Engineer: What is the starting design, and how does it sit? The target is a putative PIN family toxin from a toxin-antitoxin system of Candidatus Curtissbacteria, and the binder is a nanobody.

Target sequence: MRVILDANIIIGFLLTKGYIISSIFDYWENNRFTLLISNDILDEYRFILDRLIELKMIDKYKANTLLRIINKKAVKINVASKFNASPDRKDNRYLECGKDGKANYLVTRDKGDLLFMKNFKYTKIISASELLEILKGLDYTG

Starting nanobody: QVQLVETGGGLVQPGGSLRLSCTASGFTINGKMVTWYRQAPGKQRELVAVIIVSIGKTNYTDSVRGRFTISRDNTKNMVYLQMNSLKPEDTAVYYCNVDSRRSWGQGTQVTVSS

Computed backbone of the complex, before any changes:
């Protein structure tokens, strides 16, 4: 199962440690899905986290450790596609990675733009709670 | 088509208050991180305040903590910066930015002077 995470999921993991997002990262750590990234997505993660570190909202060591783990473990996609499907240019970087990386899911908290799309090409756009339900469902089909 | 417009600046006496507005059009701010910056003449642009709209977390730079309040209205697709107890050193052009965007708008001028 190939998954792309919007930066707002990464932020949620570092700032809130809520049950849903923490469980998703536990599944990822246990290799229950493949995280996809691109250069543009990794740059977006780094940019947002640097701002939060500067504002002293997150611990620099924890943020840099997470980015190092993502850069080492995630599958990097060489993105060639260009889209203007979302009015937010940043969202299009995720959609491009989804198409070129053959992502099953793009996971986001963006209730306004991305979640209303529901699908883009072969990629389903879902919430964190929806991904967790899918992952739990796979555990039951043993 | 995607725009952020800052409004609400003006001339105010020391100790006064202003409320700045950041209006987003062409996209929704829900799920975004919105940051206020300011730039005084001859100085570098500096961070002022941030709101992570999806989780409601805020923070402030030390020079404005306790005086400024960042907030949101998702129904109007707006973020606000309430500035109280204004000082002459708060004089600057104020910009809002969504961290997925790296271009700057025109900003709104705040001048604190008697």
């Amino acid at each position: 199962m190939r998954v792309i995470l919007d930066a707002n999921i990464i932020i949620g993991f570092l700032l809130t440690k809520g049950y849903i997002i923490s469980s998703i990262f536990d599944y990822w750590e246990n290799n229950r899905f493949t995280l996809l990234i691109s250069n543009d997505i990794l740059d977006e993660y780094r940019f947002i986290l640097d701002r939060l570190i500067e504002l002293k909202m997150i611990d620099k060591y924890k943020a840099n450790t997470l980015l190092r783990i993502i850069n080492k473990k995630a599958v990097k996609i060489n993105v060639a596609s260009k889209f203007n499907a979302s009015p937010d240019r940043k969202d299009n970087r995720y959609l491009e990675c989804g198409k070129d990386g053959k992502a099953n899911y793009l996971v986001t908290r963006d209730k306004g733009d991305l979640l209303f799309m529901k699908n883009f090409k072969y990629t389903k756009i879902i919430s964190a709670s929806e991904l967790l339900e899918i992952l739990k469902g796979l555990d039951y089909t043993g | 088509q995607v725009q952020l417009v800052e409004t609400g600046g003006g001339l105010v006496q020391p100790g006064g208050s202003l409320r700045l507005s950041c209006t987003a059009s062409g996209f929704t701010i829900n799920g975004k991180m919105v940051t206020w910056y300011r730039q005084a003449p001859g100085k570098q642009r500096e961070l002022v305040a941030v709101i992570i709209v999806s989780i409601g977390k805020t923070n402030y730079t030390d020079s404005v903590r306790g005086r400024f309040t960042i907030s949101r209205d998702n129904t109007k697709n707006m973020v606000y910066l309430q500035m109280n107890s204004l000082k002459p050193e708060d004089t600057a052009v104020y910009y809002c930015n969504v961290d997925s965007r790296r271009s700057w708008g025109q900003g709104t001028q705040v001048t604190v002077s008697s």

Analyst: Every structure and outcome here is computed, and no affinity has been measured. Numbering runs sequentially along each chain, not by an antibody scheme.

In CDR1, K32 forms salt bridges with the target's D88, D110 and D113, while M33 lies against its I48, R51 and L52. CDR2 covers a hydrophobic stretch including the target's I11, L15, L55 and M57. CDR3 reaches the target's F47 and K90, and framework residues V2 and L47 also make contact.

Engineer: What does S54G do in CDR2?

Analyst: The prediction is essentially unchanged, so the starting design remains the current lead. Serine rests against the target's R109, whereas glycine only grazes it. The binder's I55 picks up R109 and lets go of the target's L15, so the contacts may simply trade off.

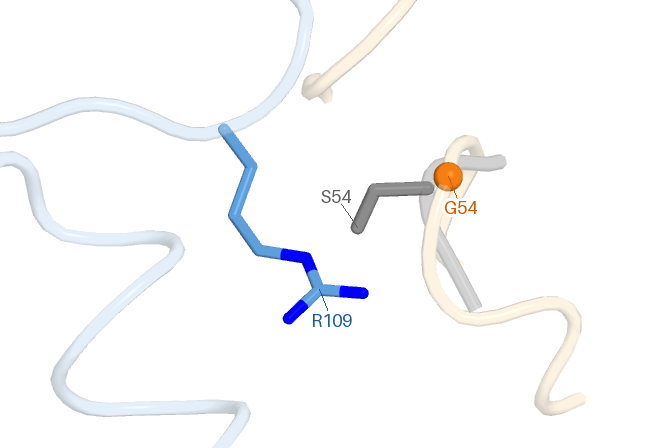
S54G beside the target's R109, with the old side chain gray, the new one orange and target residues blue. These views use one predicted model apiece and draw its polar contacts as dashes; a bond that most other predictions lack is treated as absent in the text.

Engineer: And K32R, in CDR1?

Analyst: That gives a predicted gain and becomes the current lead. Arginine keeps the salt bridges to the target's D88 and D113, exchanges D110 for D91, and lies along K111 despite their like charges. Its broad guanidinium group probably spans this aspartate cluster better than lysine's compact tip, though the binder's T28 loses its hold on the target's G112 and D113.

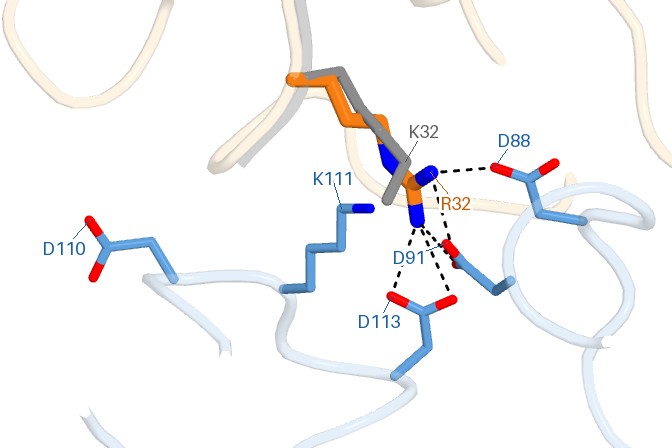
K32R among the target's D88, D91, D110, K111 and D113.

Engineer: How does G31Q fare next door?

Analyst: It is a predicted loss. The glycine backbone hydrogen bonds to the target's N8. Glutamine gives that up to lean on the target's D110, and the binder's R32 leaves the target's K111. A side chain here may keep the loop from approaching closely.

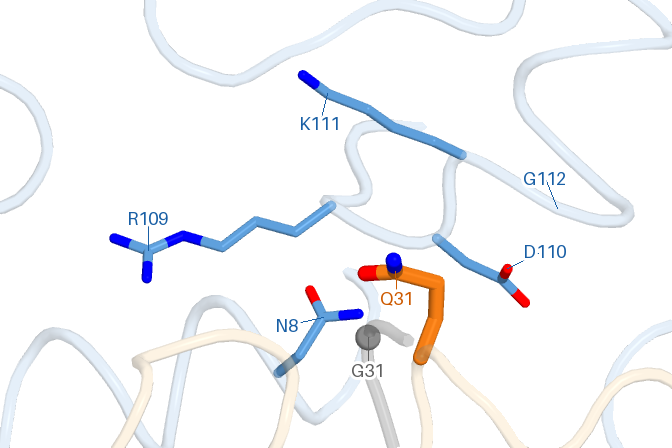
G31Q with the target's N8, R109, D110, K111 and G112.

Engineer: What about N30E, also in CDR1?

Analyst: A predicted loss again. Asparagine sits against the target's D110, but glutamate only brushes D110 and K111, and the binder's S54 loses D110 too. Placing a negative charge beside that aspartate is plausibly unfavorable.

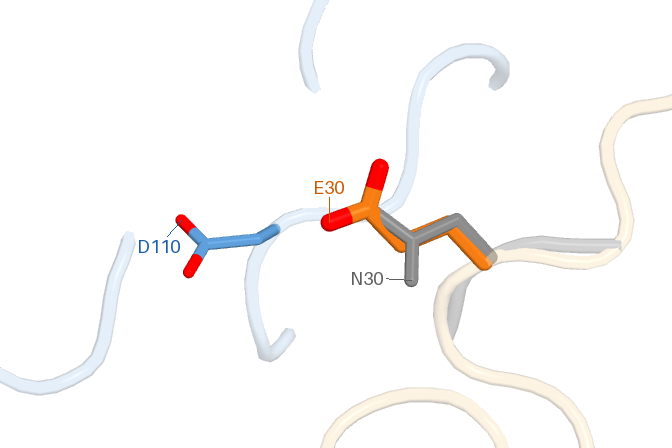
N30E near the target's D110.

Engineer: What happens with I52V+S54A in CDR2?

Analyst: Together they bring a predicted loss. The binder's I52 contacts the target's I11, L52 and M57, while the shorter valine meets L15 instead. Alanine gives up serine's contact with the target's D110 and hardly reaches R109. Trimming both may loosen the loop, but neither can be blamed individually.

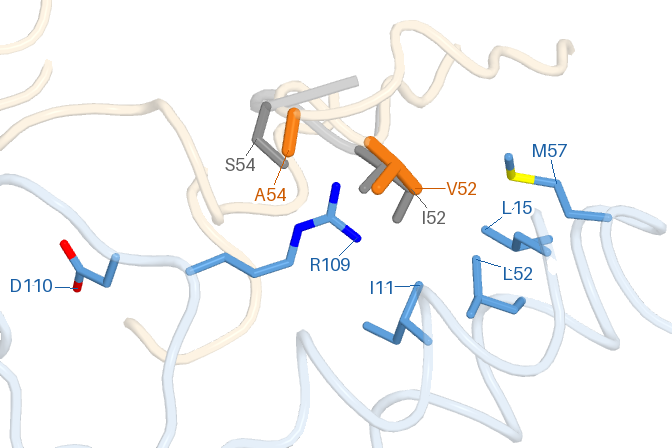
I52V+S54A with the target's I11, L15, L52, M57, R109 and D110.

Engineer: How does R32Y compare?

Analyst: The predicted loss is large. Tyrosine hydrogen bonds to the target's D88, but the salt bridges vanish, and the binder's M33 separates from the target's I48. A neutral hydroxyl seems a poor replacement for a positive charge among aspartates.

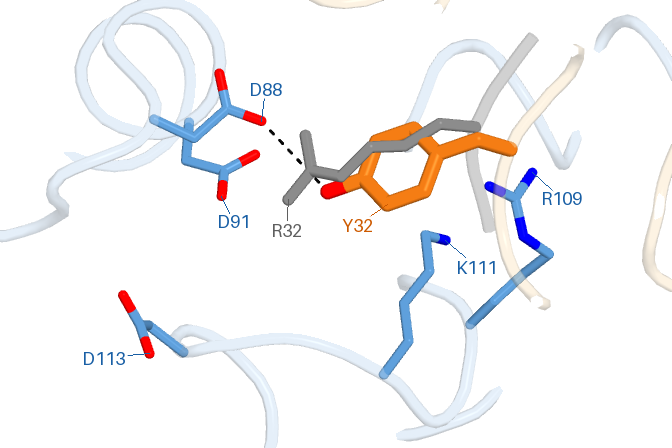
R32Y with the target's D88, D91, R109, K111 and D113.

Engineer: And N30S+S54A?

Analyst: This design shows a predicted loss. Both original residues touch the target's D110. The new serine merely skims the target's K111, and the alanine its R109. Releasing D110 from both CDR1 and CDR2 could be the cost, although the pair cannot be separated here.

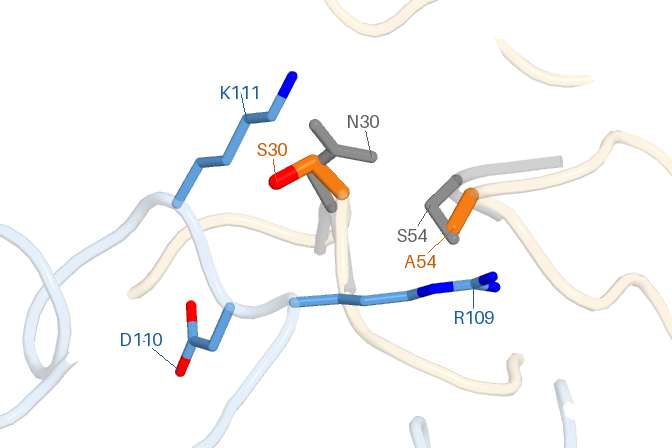
N30S+S54A beside the target's R109, D110 and K111.

Engineer: What comes of T58S in CDR2?

Analyst: A predicted gain, so the current lead now carries K32R+T58S. Threonine and serine both have only marginal contact with the target's M57, and the binder's N59 loses a hydrogen bond to the backbone of the target's K56. The contacts do not explain the gain.

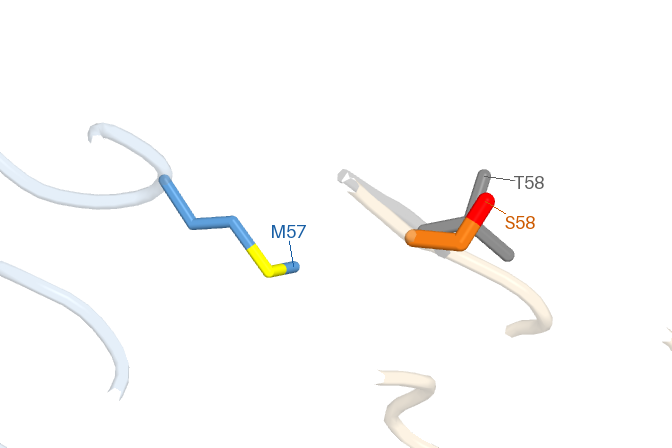
T58S near the target's M57.

Engineer: Where does N30Y+S54R land?

Analyst: At a large predicted loss. Position 30 has little contact with the target either before or after. At 54, serine's contact with the target's D110 gives way to an arginine pressed against the target's R109. Repulsion between those positive charges is a reasonable suspect, but the tyrosine may contribute.

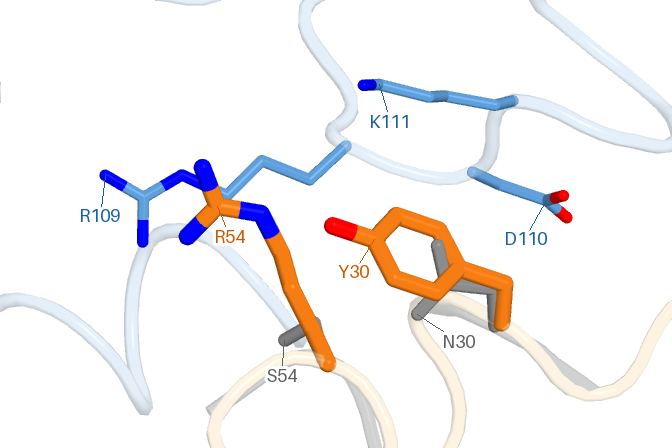
N30Y+S54R with the target's R109, D110 and K111.

Engineer: What does R32D do?

Analyst: It produces a large predicted loss. The salt bridges to the target's D88, D91 and D113 disappear, leaving a negative charge near D88. The binder's G31 also loses its bond to the target's N8. New CDR3 hydrogen bonds to the target's E44 and R51 apparently cannot compensate. Like tyrosine, aspartate suggests that this position needs a positive charge.

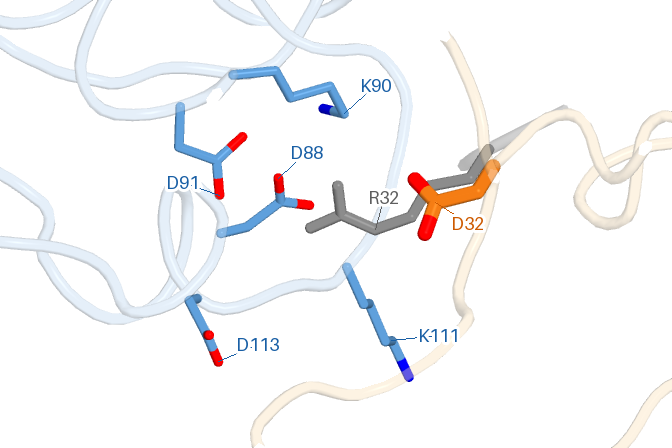
R32D with the target's D88, K90, D91, K111 and D113.

Engineer: How about G26K+S58Y, in CDR1 and CDR2?

Analyst: The pair earns a predicted gain, and both join the current lead. Lysine rests on the target's P87, which glycine scarcely reached, while tyrosine stays as peripheral to the target's M57 as serine was. Elsewhere, the binder's K57 gains the target's L15 and its V50 loses M57. Lysine's long carbon chain may suit the proline ring, but either substitution could be responsible.

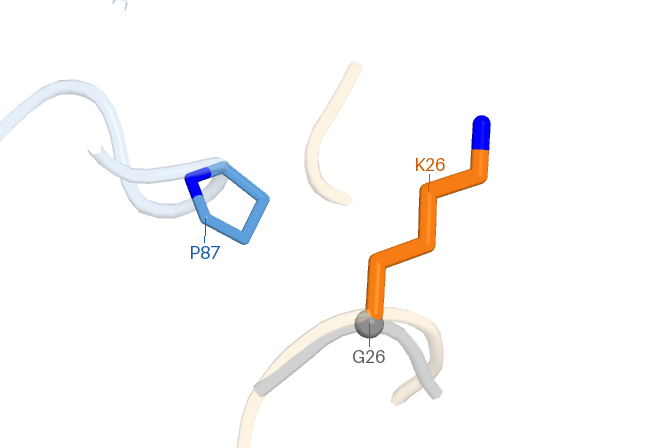
G26K beside the target's P87.

Engineer: And I52V+I55Y in CDR2?

Analyst: There is a predicted gain, and the current lead takes on both. The binder's I55 touches the target's L15 and T16. Tyrosine spreads across I11, G12, T16, I21 and R109, and hydrogen bonds to the backbone of N8. Meanwhile, position 52 moves from the target's I11 and L52 to L15, and the binder's S54 gains a hydrogen bond to the target's D110.

A broad ring with a polar tip suits a largely nonpolar patch with an available backbone group. Valine accompanied a loss earlier, so tyrosine looks the likelier contributor, though neither appears alone.

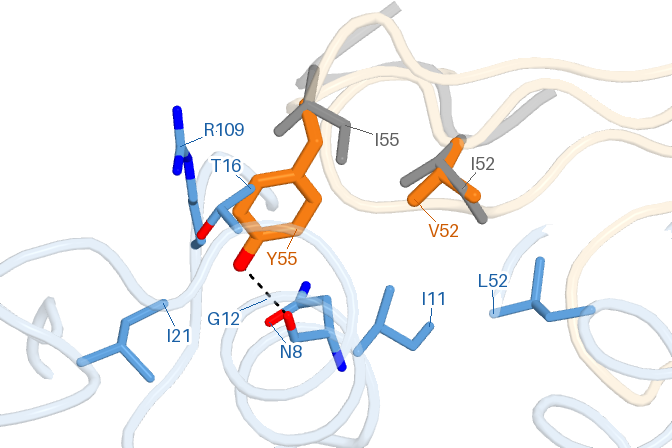
I52V+I55Y with the target's N8, I11, G12, T16, I21, L52 and R109.

Engineer: What is the result of R32Y+Y55G?

Analyst: A large predicted loss. Tyrosine at 32 abandons the salt bridges and only grazes the target's D110. Glycine at 55 keeps no lasting contact, giving up the bond to the target's N8 and the patch around I11. R32Y alone was already very costly, so the share due to Y55G is unknown.

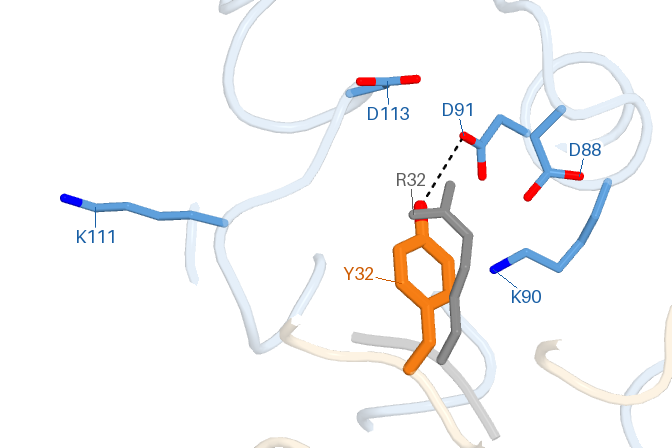
R32Y with the target's D88, K90, D91, K111 and D113.

Engineer: How does S100E+R102L do in CDR3?

Analyst: It comes out as a predicted loss. Serine contacts the target's E44 and F47, while glutamate keeps F47 and forms a salt bridge with R51. Leucine loses the contact that arginine made with F47. The binder's M33 and L47 also part from the target's R51, so the new salt bridge may come at the expense of existing packing.

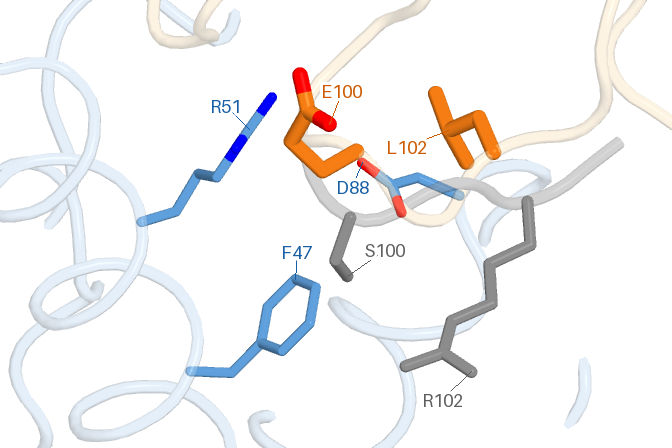
S100E+R102L with the target's F47, R51 and D88, showing the old binder superimposed on the new pose.

Engineer: What about G31W?

Analyst: Tryptophan causes a large predicted loss. It lies against the target's K111, but the backbone bond to N8 is gone. The binder's R32 loses K111, and its N30 loses the target's D110. Glutamine broke the same bond, which supports the inference that this spot has little room for a side chain.

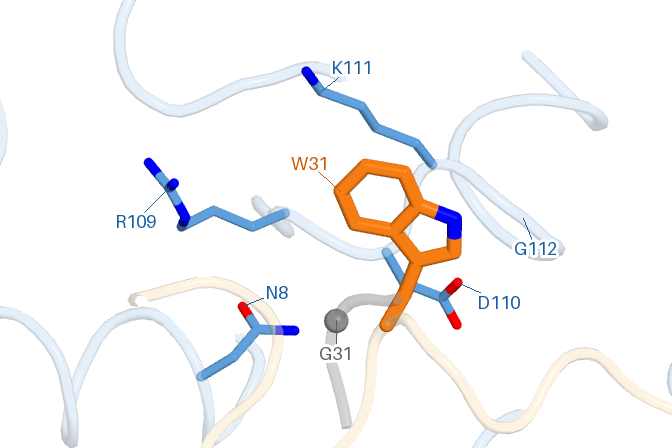
G31W with the target's N8, R109, D110, K111 and G112.

Engineer: And N30S by itself?

Analyst: The prediction holds level, and the current lead keeps N30. Serine replaces asparagine's contact with the target's D110 with a hydrogen bond to that residue's backbone, so another small, neutral polar group seems acceptable. This hints that S54A mattered in the earlier loss with N30S, but the surrounding design has since changed.

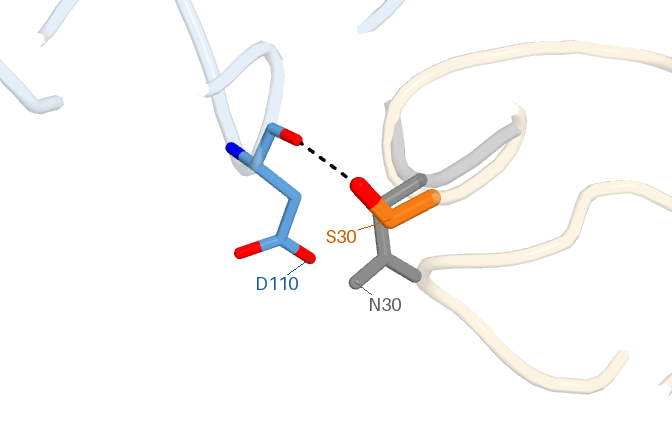
N30S beside the target's D110.

Engineer: What does V50K+Y58F give in CDR2?

Analyst: The pair suffers a large predicted loss. Valine contacts the target's L55 and M57, and lysine adds L52, but brings a charge into hydrophobic surroundings with no salt bridge to offset it. Phenylalanine, like tyrosine, hardly meets the target's M57. The lysine is therefore the likelier cause, though it is not isolated.

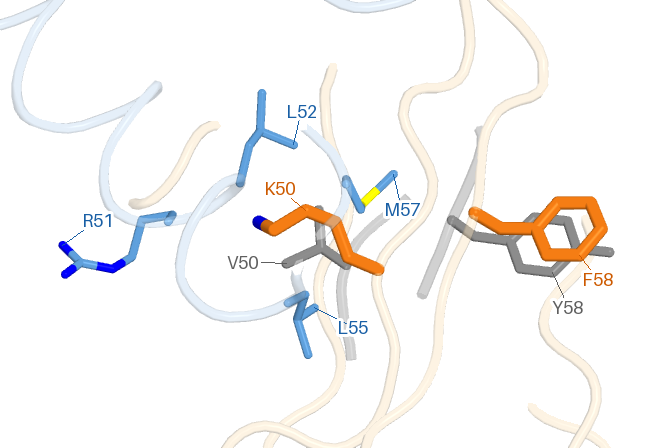
V50K+Y58F with the target's R51, L52, L55 and M57.

Engineer: Which design is best overall?

Analyst: The one carrying G26K+K32R+I52V+I55Y+T58Y relative to the start, with position 58 passing through serine. It shows a large predicted gain over the starting design, and its modelled interface is confident.

Final nanobody: QVQLVETGGGLVQPGGSLRLSCTASKFTINGRMVTWYRQAPGKQRELVAVIVVSYGKYNYTDSVRGRFTISRDNTKNMVYLQMNSLKPEDTAVYYCNVDSRRSWGQGTQVTVSS

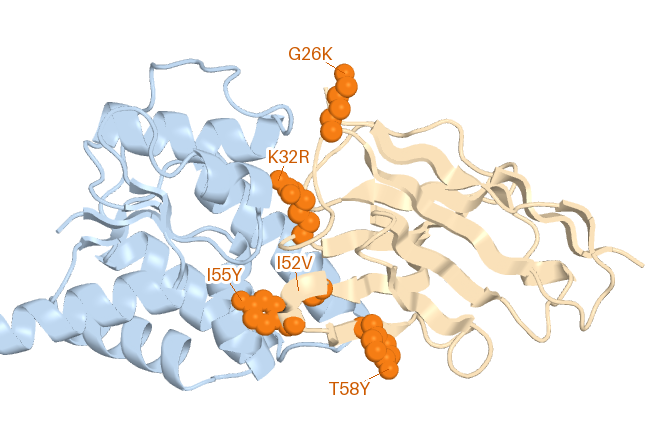
The whole final complex, with the target pale blue, the binder pale orange and side chains that differ from the start as orange spheres.

Engineer: So what does this target want from a binder?

Analyst: The predictions favor a positive side chain at binder position 32, arginine over lysine, facing the target's D88, D91 and D113. Beside it they favor glycine at 31, whose backbone bonds to the target's N8, and a small, neutral polar residue at 30, near D110.

In CDR2, they favor tyrosine at 55, alongside valine at 52, covering the target's patch around I11, L15 and I21, with a small residue such as serine at 54. The binder's M33, L47 and V50 supply nonpolar contact along the target's stretch from I48 to M57, while S100 and R102 hold the target's F47. The roles of binder positions 26 and 58 are less clear, since neither makes substantial contact in the final model.

The predictions argue against tyrosine or an acid at 32, bulk at 31 and glutamate at 30. Less certainly, because these appear only in pairs, they disfavor a positive charge at 54 beside the target's R109 or at 50 against its hydrophobic surface.